Q: What chemical problem does this site on the bacterial YfcL family protein pose?

A: Its helices mix greasy leucine and isoleucine with polar and charged side chains. A binder, here a nanobody, has to cover the greasy parts while leaving the polar groups a partner or access to water. All structures and binding outcomes here come from computation, with no experimental measurement.

Q: These are the sequences, each numbered sequentially rather than by an antibody scheme.

Target: MTIHEFEHKLLGLIDAMVATATEDELFAGGYLRGHISLAVARAELEGKTLVRDVKSYVLRSLNEAILEGELSEQDEELVQAMWQRLQQQAEA

Starting nanobody: EVKLVESGGGLVQPGGSLRLSCAASGSILRFNEMGWYRQTPGKQRDLVADIMRAGLTLYGDSVKGRFTISRDNTKNTVYLQMNSLKPEDTAVYYCYGIDKDDTEYWGQGTQVTVSS

Folding the sequences together gives this model.
């Protein structure tokens, strides 16, 4: 699976949940969309081609945001759980 | 100045378990990212597991579901629990850390050999 196919699946899963999502799911999905798009752009800029590279860039971006205090502890848990769920669904 | 020292490697039979430790000579909170790579002779280093300071983790595809990375900030140590070991897991395992300035720190490595 290419990094563009991975991004497409992830964003499609986020979009598909909007009609039935809770407020927490809408928040976590929307928050992650930005990090996913940034990670893919960084992977392209640096010539990375593996899905694992995108995952690594997502984790580094989330780590920085969390350490800067952008998210409450509860929101951190929501975002992390959603990120795990999206990865599992995209790679199924 | 900060040193990373791996321990816990050794010889184990297929299906067995090992726990690797990576002890830092100082606070691991200085690192934004820590983890494990492994290398077999003639191959490039391969990511095994990565853990962010905030606790987020990533695993290499070949070890996902079998290996668990964790950290103990009070002991300044990162662990790699390796279960269901296979002969293909035989390698030198290197601990690494990446600080806030993107400086990489590497341990000297510990040998893991999985053989019947």
């Amino acid at each position: 699976m290419t990094i563009h196919e991975f991004e497409h699946k992830l964003l499609g899963l986020i979009d598909a949940m909007v009609a039935t999502a809770t407020e927490d799911e809408l928040f976590a999905g929307g928050y992650l969309r930005g990090h996913i798009s940034l990670a893919v752009a960084r992977a392209e800029l640096e010539g990375k081609t593996l899905v694992r590279d995108v995952k690594s860039y997502v984790l580094r971006s989330l780590n920085e945001a969390i350490l800067e205090g952008e998210l409450s502890e509860q929101d951190e848990e929501l975002v992390q759980a959603m990120w795990q769920r999206l990865q599992q669904q995209a790679e199924a | 100045e900060v040193k990373l020292v791996e321990s816990g490697g050794g010889l184990v039979q297929p299906g067995g378990s090992l726990r690797l430790s990576c002890a830092a000579s100082g606070s691991i909170l200085r690192f934004n990212e820590m983890g494990w790579y492994r290398q077999t002779p003639g191959k490039q280093r391969d990511l095994v597991a990565d853990i962010m300071r905030a606790g987020l983790t990533l695993y290499g595809d070949s070890v996902k579901g079998r290996f668990t990375i964790s950290r103990d900030n009070t002991k300044n140590t990162v662990y790699l629990q390796m279960n269901s070991l296979k002969p293909e897991d035989t390698a030198v395992y290197y601990c690494y850390g990446i600080d806030k300035d993107d400086t990489e720190y590497w341990g000297q490595g510990t040998q893991v050999t999985v053989s019947s």

How do they meet?

A: The nanobody's CDR2 loop lies along the target's Lys55 to Leu67 stretch. Its framework residues Asp46 and Leu47 meet target Arg52, and its CDR1 residue Glu33 forms a salt bridge with target Arg60. Each design alters the template, meaning the best design so far.

Q: I'm tempted to drop N32L+T57P. Would I miss a better binder?

A: No, predicted binding declines sharply. In the template, binder Asn32 in CDR1 grazes target Asn63 and Leu67, while Thr57 in CDR2 grazes target Leu59. The variant has no reliable pose. Proline may distort the loop, but neither replacement can be blamed individually.

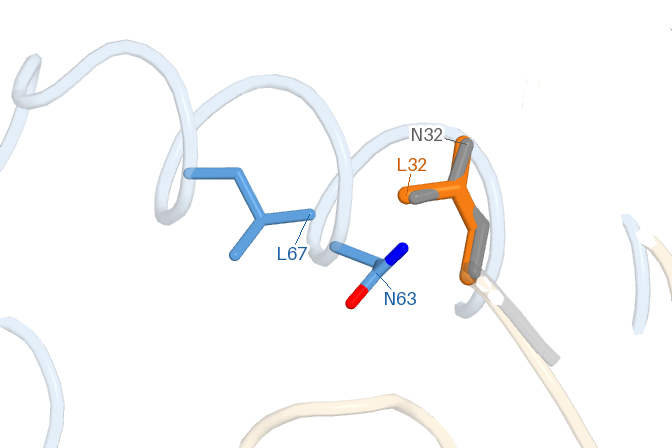
N32L laid onto the earlier design's pose near target Asn63 and Leu67, with the old side chain gray, the new one orange and target residues blue. Each close-up shows one of several predicted models, with close polar atoms joined by dashes; the text goes by what most predictions agree on, which may be fewer bonds.

Q: Should I expect L58R to boost binding?

A: No, expect a large decline. Binder Leu58 in CDR2 rests against target Lys55 and Ser56, and with arginine no convincing pose emerges. A positive charge beside that lysine is plausibly unwelcome.

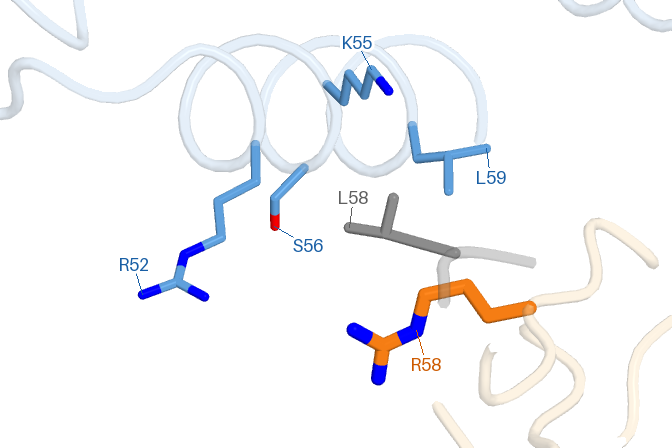
L58R with target Arg52, Lys55, Ser56 and Leu59.

Q: I need a binder at least as good as the template. Does L56F clear that bar?

A: No, it is predicted to fall far short. Binder Leu56 in CDR2 nestles among target Leu59, Leu62, Asn63, Ile66 and Gln80. Phenylalanine leaves the pose uncertain. It is also greasy, so the likely trouble is fitting a broad, rigid ring there.

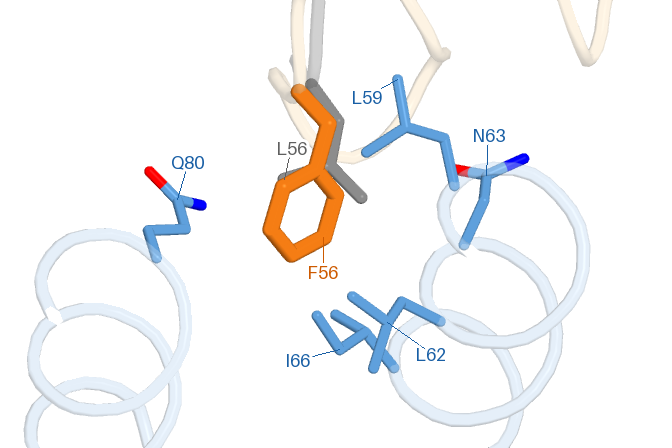
L56F with target Leu59, Leu62, Asn63, Ile66 and Gln80.

Q: Is N32E an upgrade over the template?

A: Yes, it is a predicted upgrade and becomes the template. Where binder Asn32 only brushes target Asn63 and Leu67, glutamate makes a hydrogen bond to Asn63. Its extra length probably brings the carboxylate within reach of the target's amide.

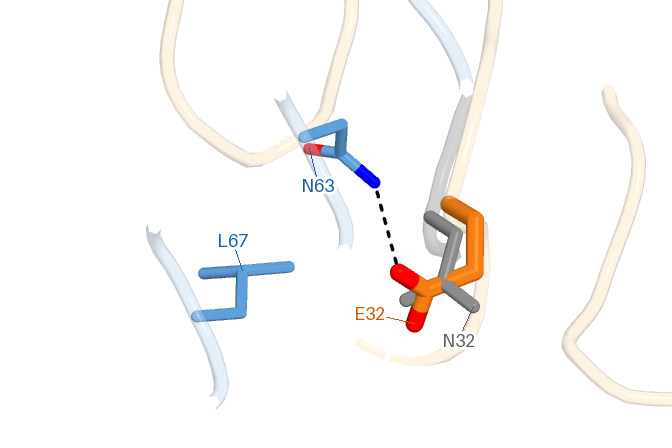
N32E with target Asn63 and Leu67.

Q: If we swap in R53Q+I98T, does the binder hold on any differently?

A: Yes, its modelled hold weakens. At CDR2 position 53, glutamine keeps arginine's backbone hydrogen bond to target Asn63 and its contact with Leu67. In CDR3, threonine loses Ile98's faint touch on target Arg60. Binder Glu32 also loses its hydrogen bond and sits near the like charge of target Glu64. That indirect change may explain the decline.

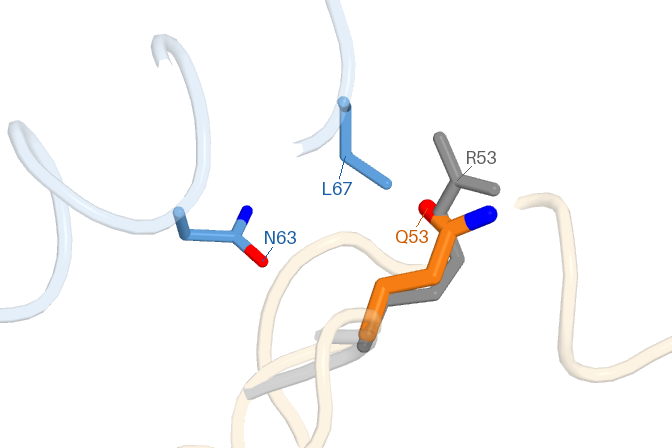
R53Q with target Asn63 and Leu67.

Q: Is M52F a gain or a loss for binding?

A: The prediction is a gain, so it joins N32E in the template. Both methionine and phenylalanine at this CDR2 position lie against target Leu59, Arg60 and Asn63. With the partners unchanged, I infer that the flat, less flexible ring covers them better.

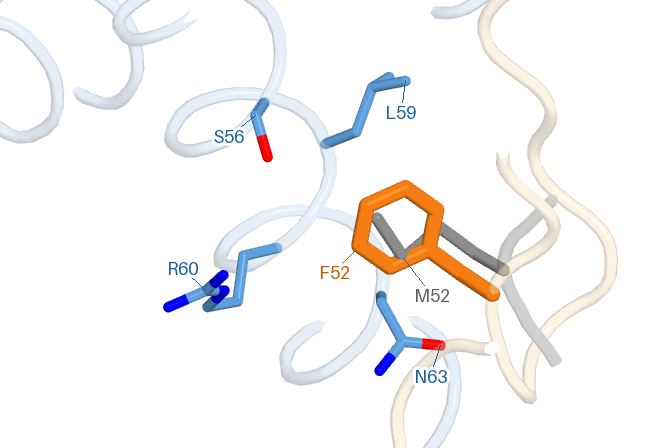
M52F with target Ser56, Leu59, Arg60 and Asn63.

Q: Would I miss a better binder by leaving out E32Y?

A: No, computed binding drops steeply. Binder Tyr32 leans on target Glu64 and Leu67 but gives up glutamate's hydrogen bond to Asn63. The added packing seems a poor substitute for that polar link.

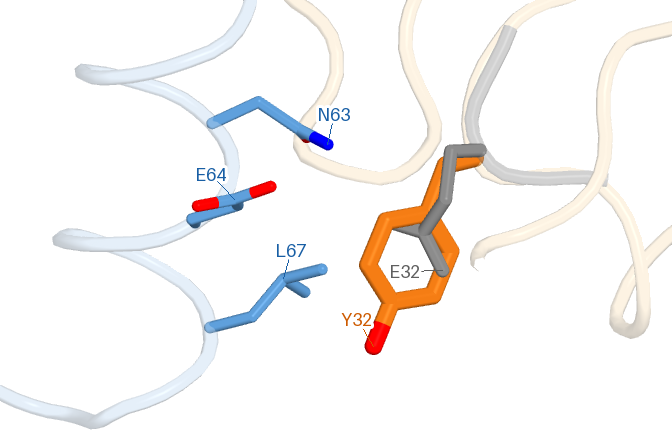
E32Y with target Asn63, Glu64 and Leu67.

Q: Should E33D boost binding?

A: No, expect essentially no change. Either acid at binder position 33 forms a salt bridge with target Arg60, whose flexible side chain can presumably accommodate the shorter aspartate. The template keeps Glu33.

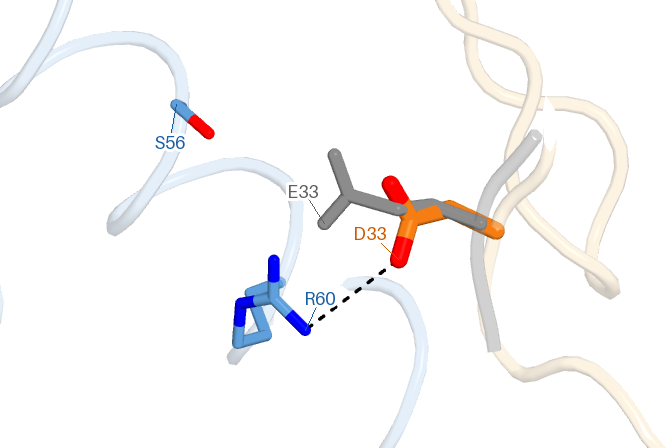
E33D with target Ser56 and Arg60.

Q: Is D50L at least as good as the template?

A: Yes, it roughly matches it in the prediction. Neither aspartate nor leucine at this CDR2 position makes a lasting target contact, which may be why such different chemistry matters so little. Asp50 stays.

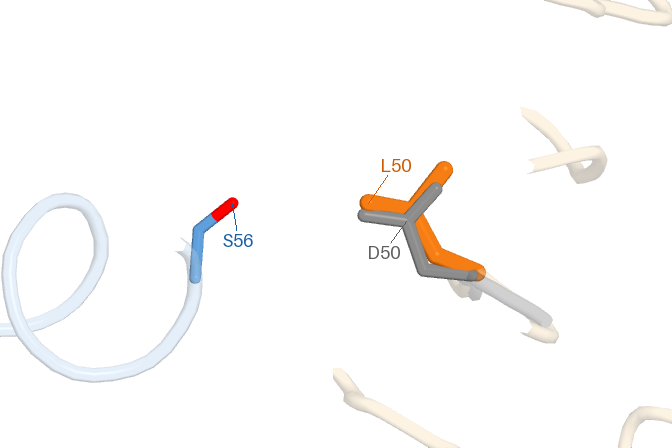
D50L with target Ser56.

Q: Would T57I+I98R be an upgrade?

A: Yes, a computed upgrade, and both replacements enter the template. Binder Ile57 grazes target Leu59 just as threonine does. Binder Arg98 lies against target Arg60, which isoleucine hardly reaches, although this brings like charges together. Arginines can stack, and nearby acids may offset the repulsion, but the credit belongs to the pair.

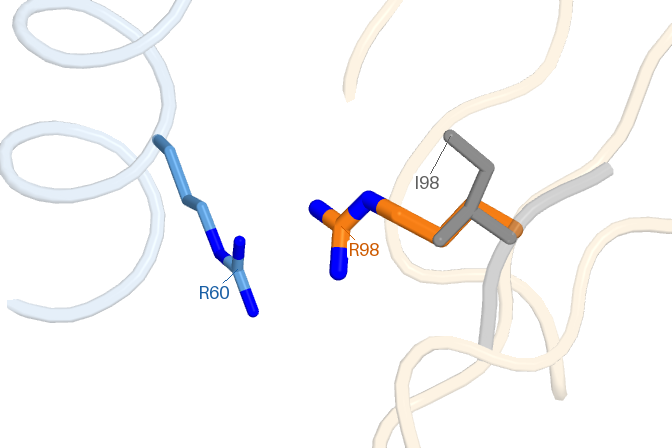
I98R with target Arg60.

Q: Does the binder hold on differently with F52S?

A: Yes, it is predicted to hold less well. Binder Ser52 still touches target Leu59 and Asn63 and adds a hydrogen bond to Asn63, but it loses phenylalanine's contact with Arg60. Broad coverage appears to be worth more here than the new bond.

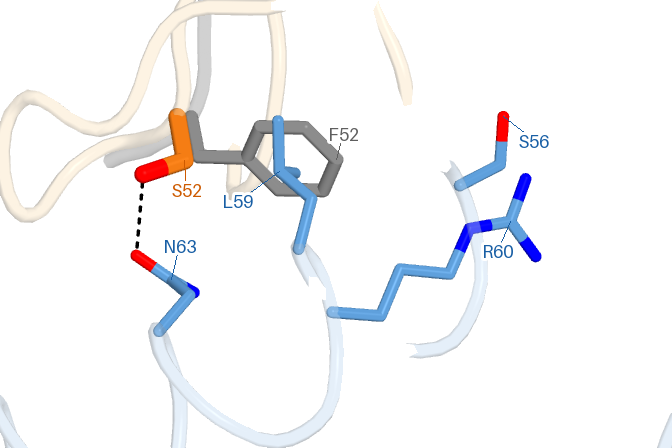
F52S with target Ser56, Leu59, Arg60 and Asn63.

Q: In your view, is R53H+R98N a gain or a loss?

A: A large predicted loss. Binder His53 preserves the backbone bond to target Asn63 and the contact with Leu67, while Asn98 loses arginine's contact with target Arg60. That gap may contribute, but removing both arginines also changes the binder's charge, and the effects cannot be separated.

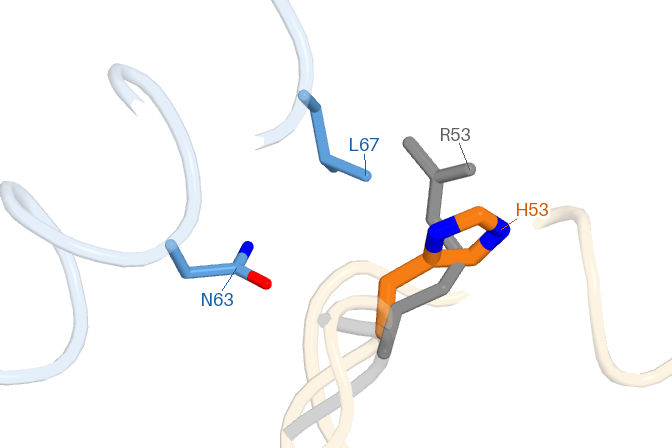
R53H with target Asn63 and Leu67.

Q: Suppose I drop F52L+R53L. Am I passing up a better binder?

A: No, modelled binding declines. Binder Leu52 still meets target Leu59, Arg60 and Asn63, and Leu53 retains the backbone bond to Asn63 and the contact with Leu67. These unchanged contacts do not explain the loss.

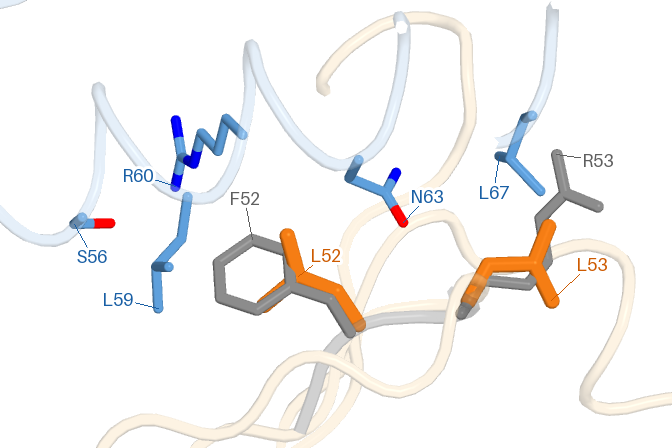
F52L+R53L with target Ser56, Leu59, Arg60, Asn63 and Leu67.

Q: Can I expect a boost from D102M?

A: No, expect about the same binding. In the template, Asp102 in CDR3 forms a salt bridge with target Arg60, whereas methionine only brushes that residue. The bridge apparently contributes little overall.

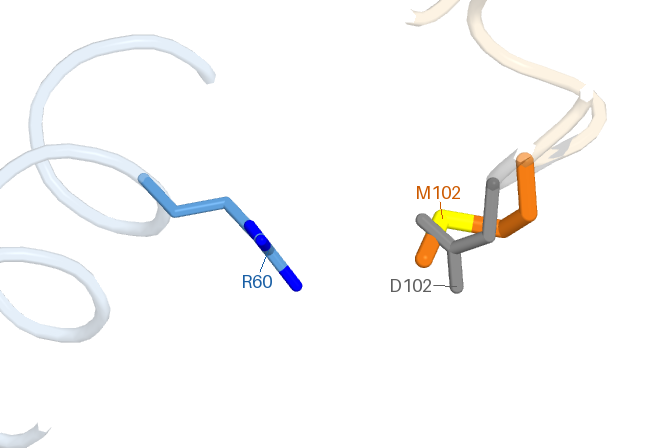
D102M with target Arg60.

Q: Does D102L meet the standard of the template?

A: Yes, it is predicted to be about level. Binder Leu102 gives up the bridge to target Arg60 and has no stable contact in its place. An ion pair can cost about as much in lost hydration as it returns, which may apply here.

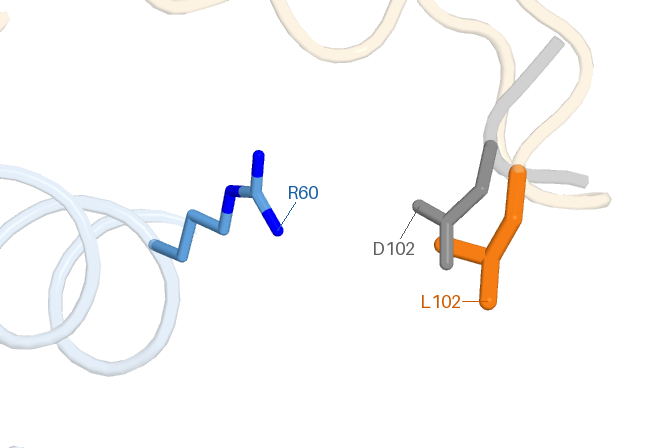
D102L with target Arg60.

Q: Is L58Y a step up for binding?

A: No, it is a predicted step down. Binder Tyr58 keeps leucine's contact with target Lys55 but loses Ser56. The larger ring probably sits less snugly against the helix.

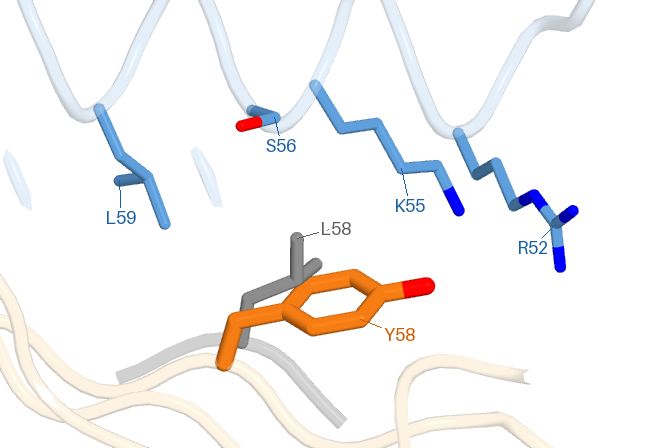
L58Y with target Arg52, Lys55, Ser56 and Leu59.

Q: Does swapping in L58E change the binder's hold?

A: Yes, the computed hold loosens. Binder Glu58 touches target Leu59 instead of Lys55 and Ser56, and forms no salt bridge with the lysine. Since arginine, tyrosine and glutamate all do worse, this position seems to favor leucine's compact, nonpolar shape.

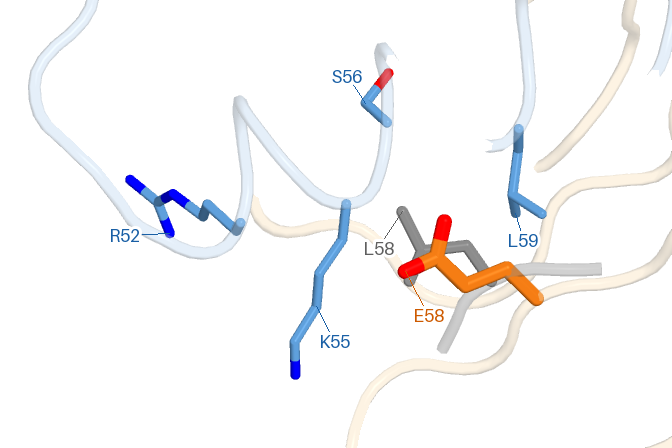
L58E with target Arg52, Lys55, Ser56 and Leu59.

Q: Would you call D102S a gain or a loss?

A: Seemingly neither, as the prediction is a wash. Binder Ser102 loses the bridge to target Arg60 and makes no consistent contact. Small and polar fares like large and greasy here, and the template retains Asp102.

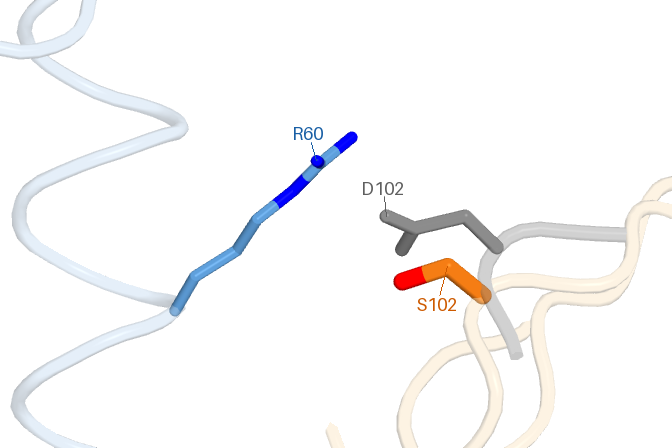
D102S with target Arg60.

Q: I'm inclined to set aside F52Q+A54W. Would that cost me a better binder?

A: No, predicted binding falls sharply. In the template, binder Phe52 covers target Leu59, Arg60 and Asn63. Ala54 in CDR2 sits against target Asn63, Ile66 and Leu67, with a backbone hydrogen bond to Asn63. The variant has no dependable pose. Tryptophan may crowd the helix and glutamine may cover it poorly, but their shares are unknown.

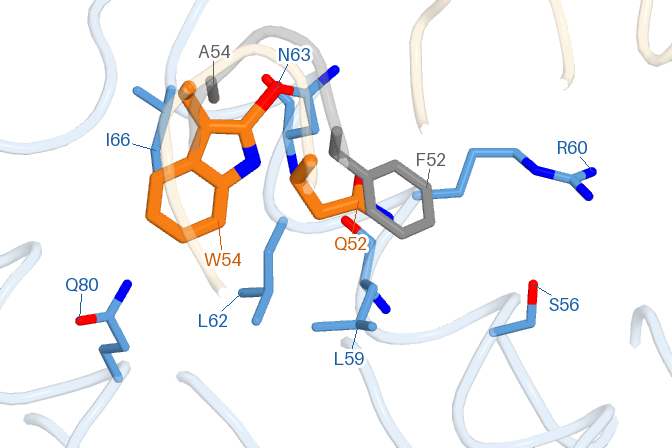
F52Q+A54W with target Ser56, Leu59, Arg60, Leu62, Asn63, Ile66 and Gln80.

Q: Which design is best overall?

A: The one carrying N32E+M52F+T57I+I98R. It is predicted to bind far better than the starting nanobody, with a confidently modelled interface.

Final nanobody: EVKLVESGGGLVQPGGSLRLSCAASGSILRFEEMGWYRQTPGKQRDLVADIFRAGLILYGDSVKGRFTISRDNTKNTVYLQMNSLKPEDTAVYYCYGRDKDDTEYWGQGTQVTVSS

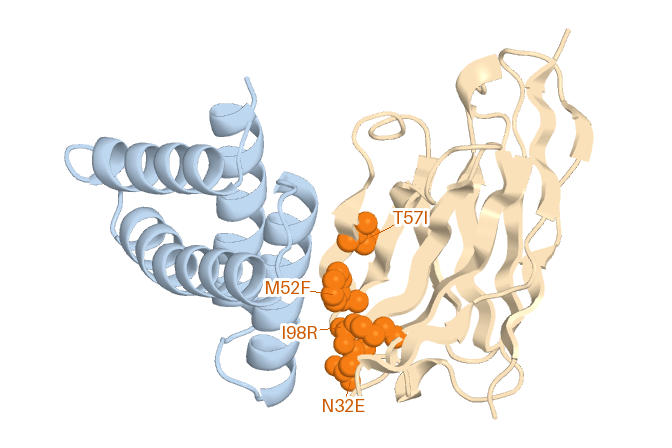
The whole final complex, with the target pale blue, the binder pale orange and side chains that differ from the start as orange spheres.

Q: What does this target want from a binder?

A: The predictions favor a closely fitting CDR2, with phenylalanine at binder position 52 over target Leu59, Arg60 and Asn63, leucine at 56 among Leu59, Leu62 and Ile66, and leucine at 58 against Lys55 and Ser56. Target Asn63 is the polar focus, bonding to binder Glu32 and the backbone of Arg53 and Ala54. Binder Asp46 and Leu47 meet target Arg52 at the start and finish, though their importance is untested.

Ile57 and Arg98 are favored as a pair. Keeping Arg53 and a small residue at 54 looks prudent, although both change only alongside other replacements. Binder positions 33, 50 and 102 tolerate the replacements tried, so a salt bridge in a model need not be essential.

The predictions argue against tyrosine at binder position 32, serine at 52, phenylalanine at 56, and charge or extra bulk at 58. They also disfavor the pairs that bring proline to 57 or tryptophan to 54.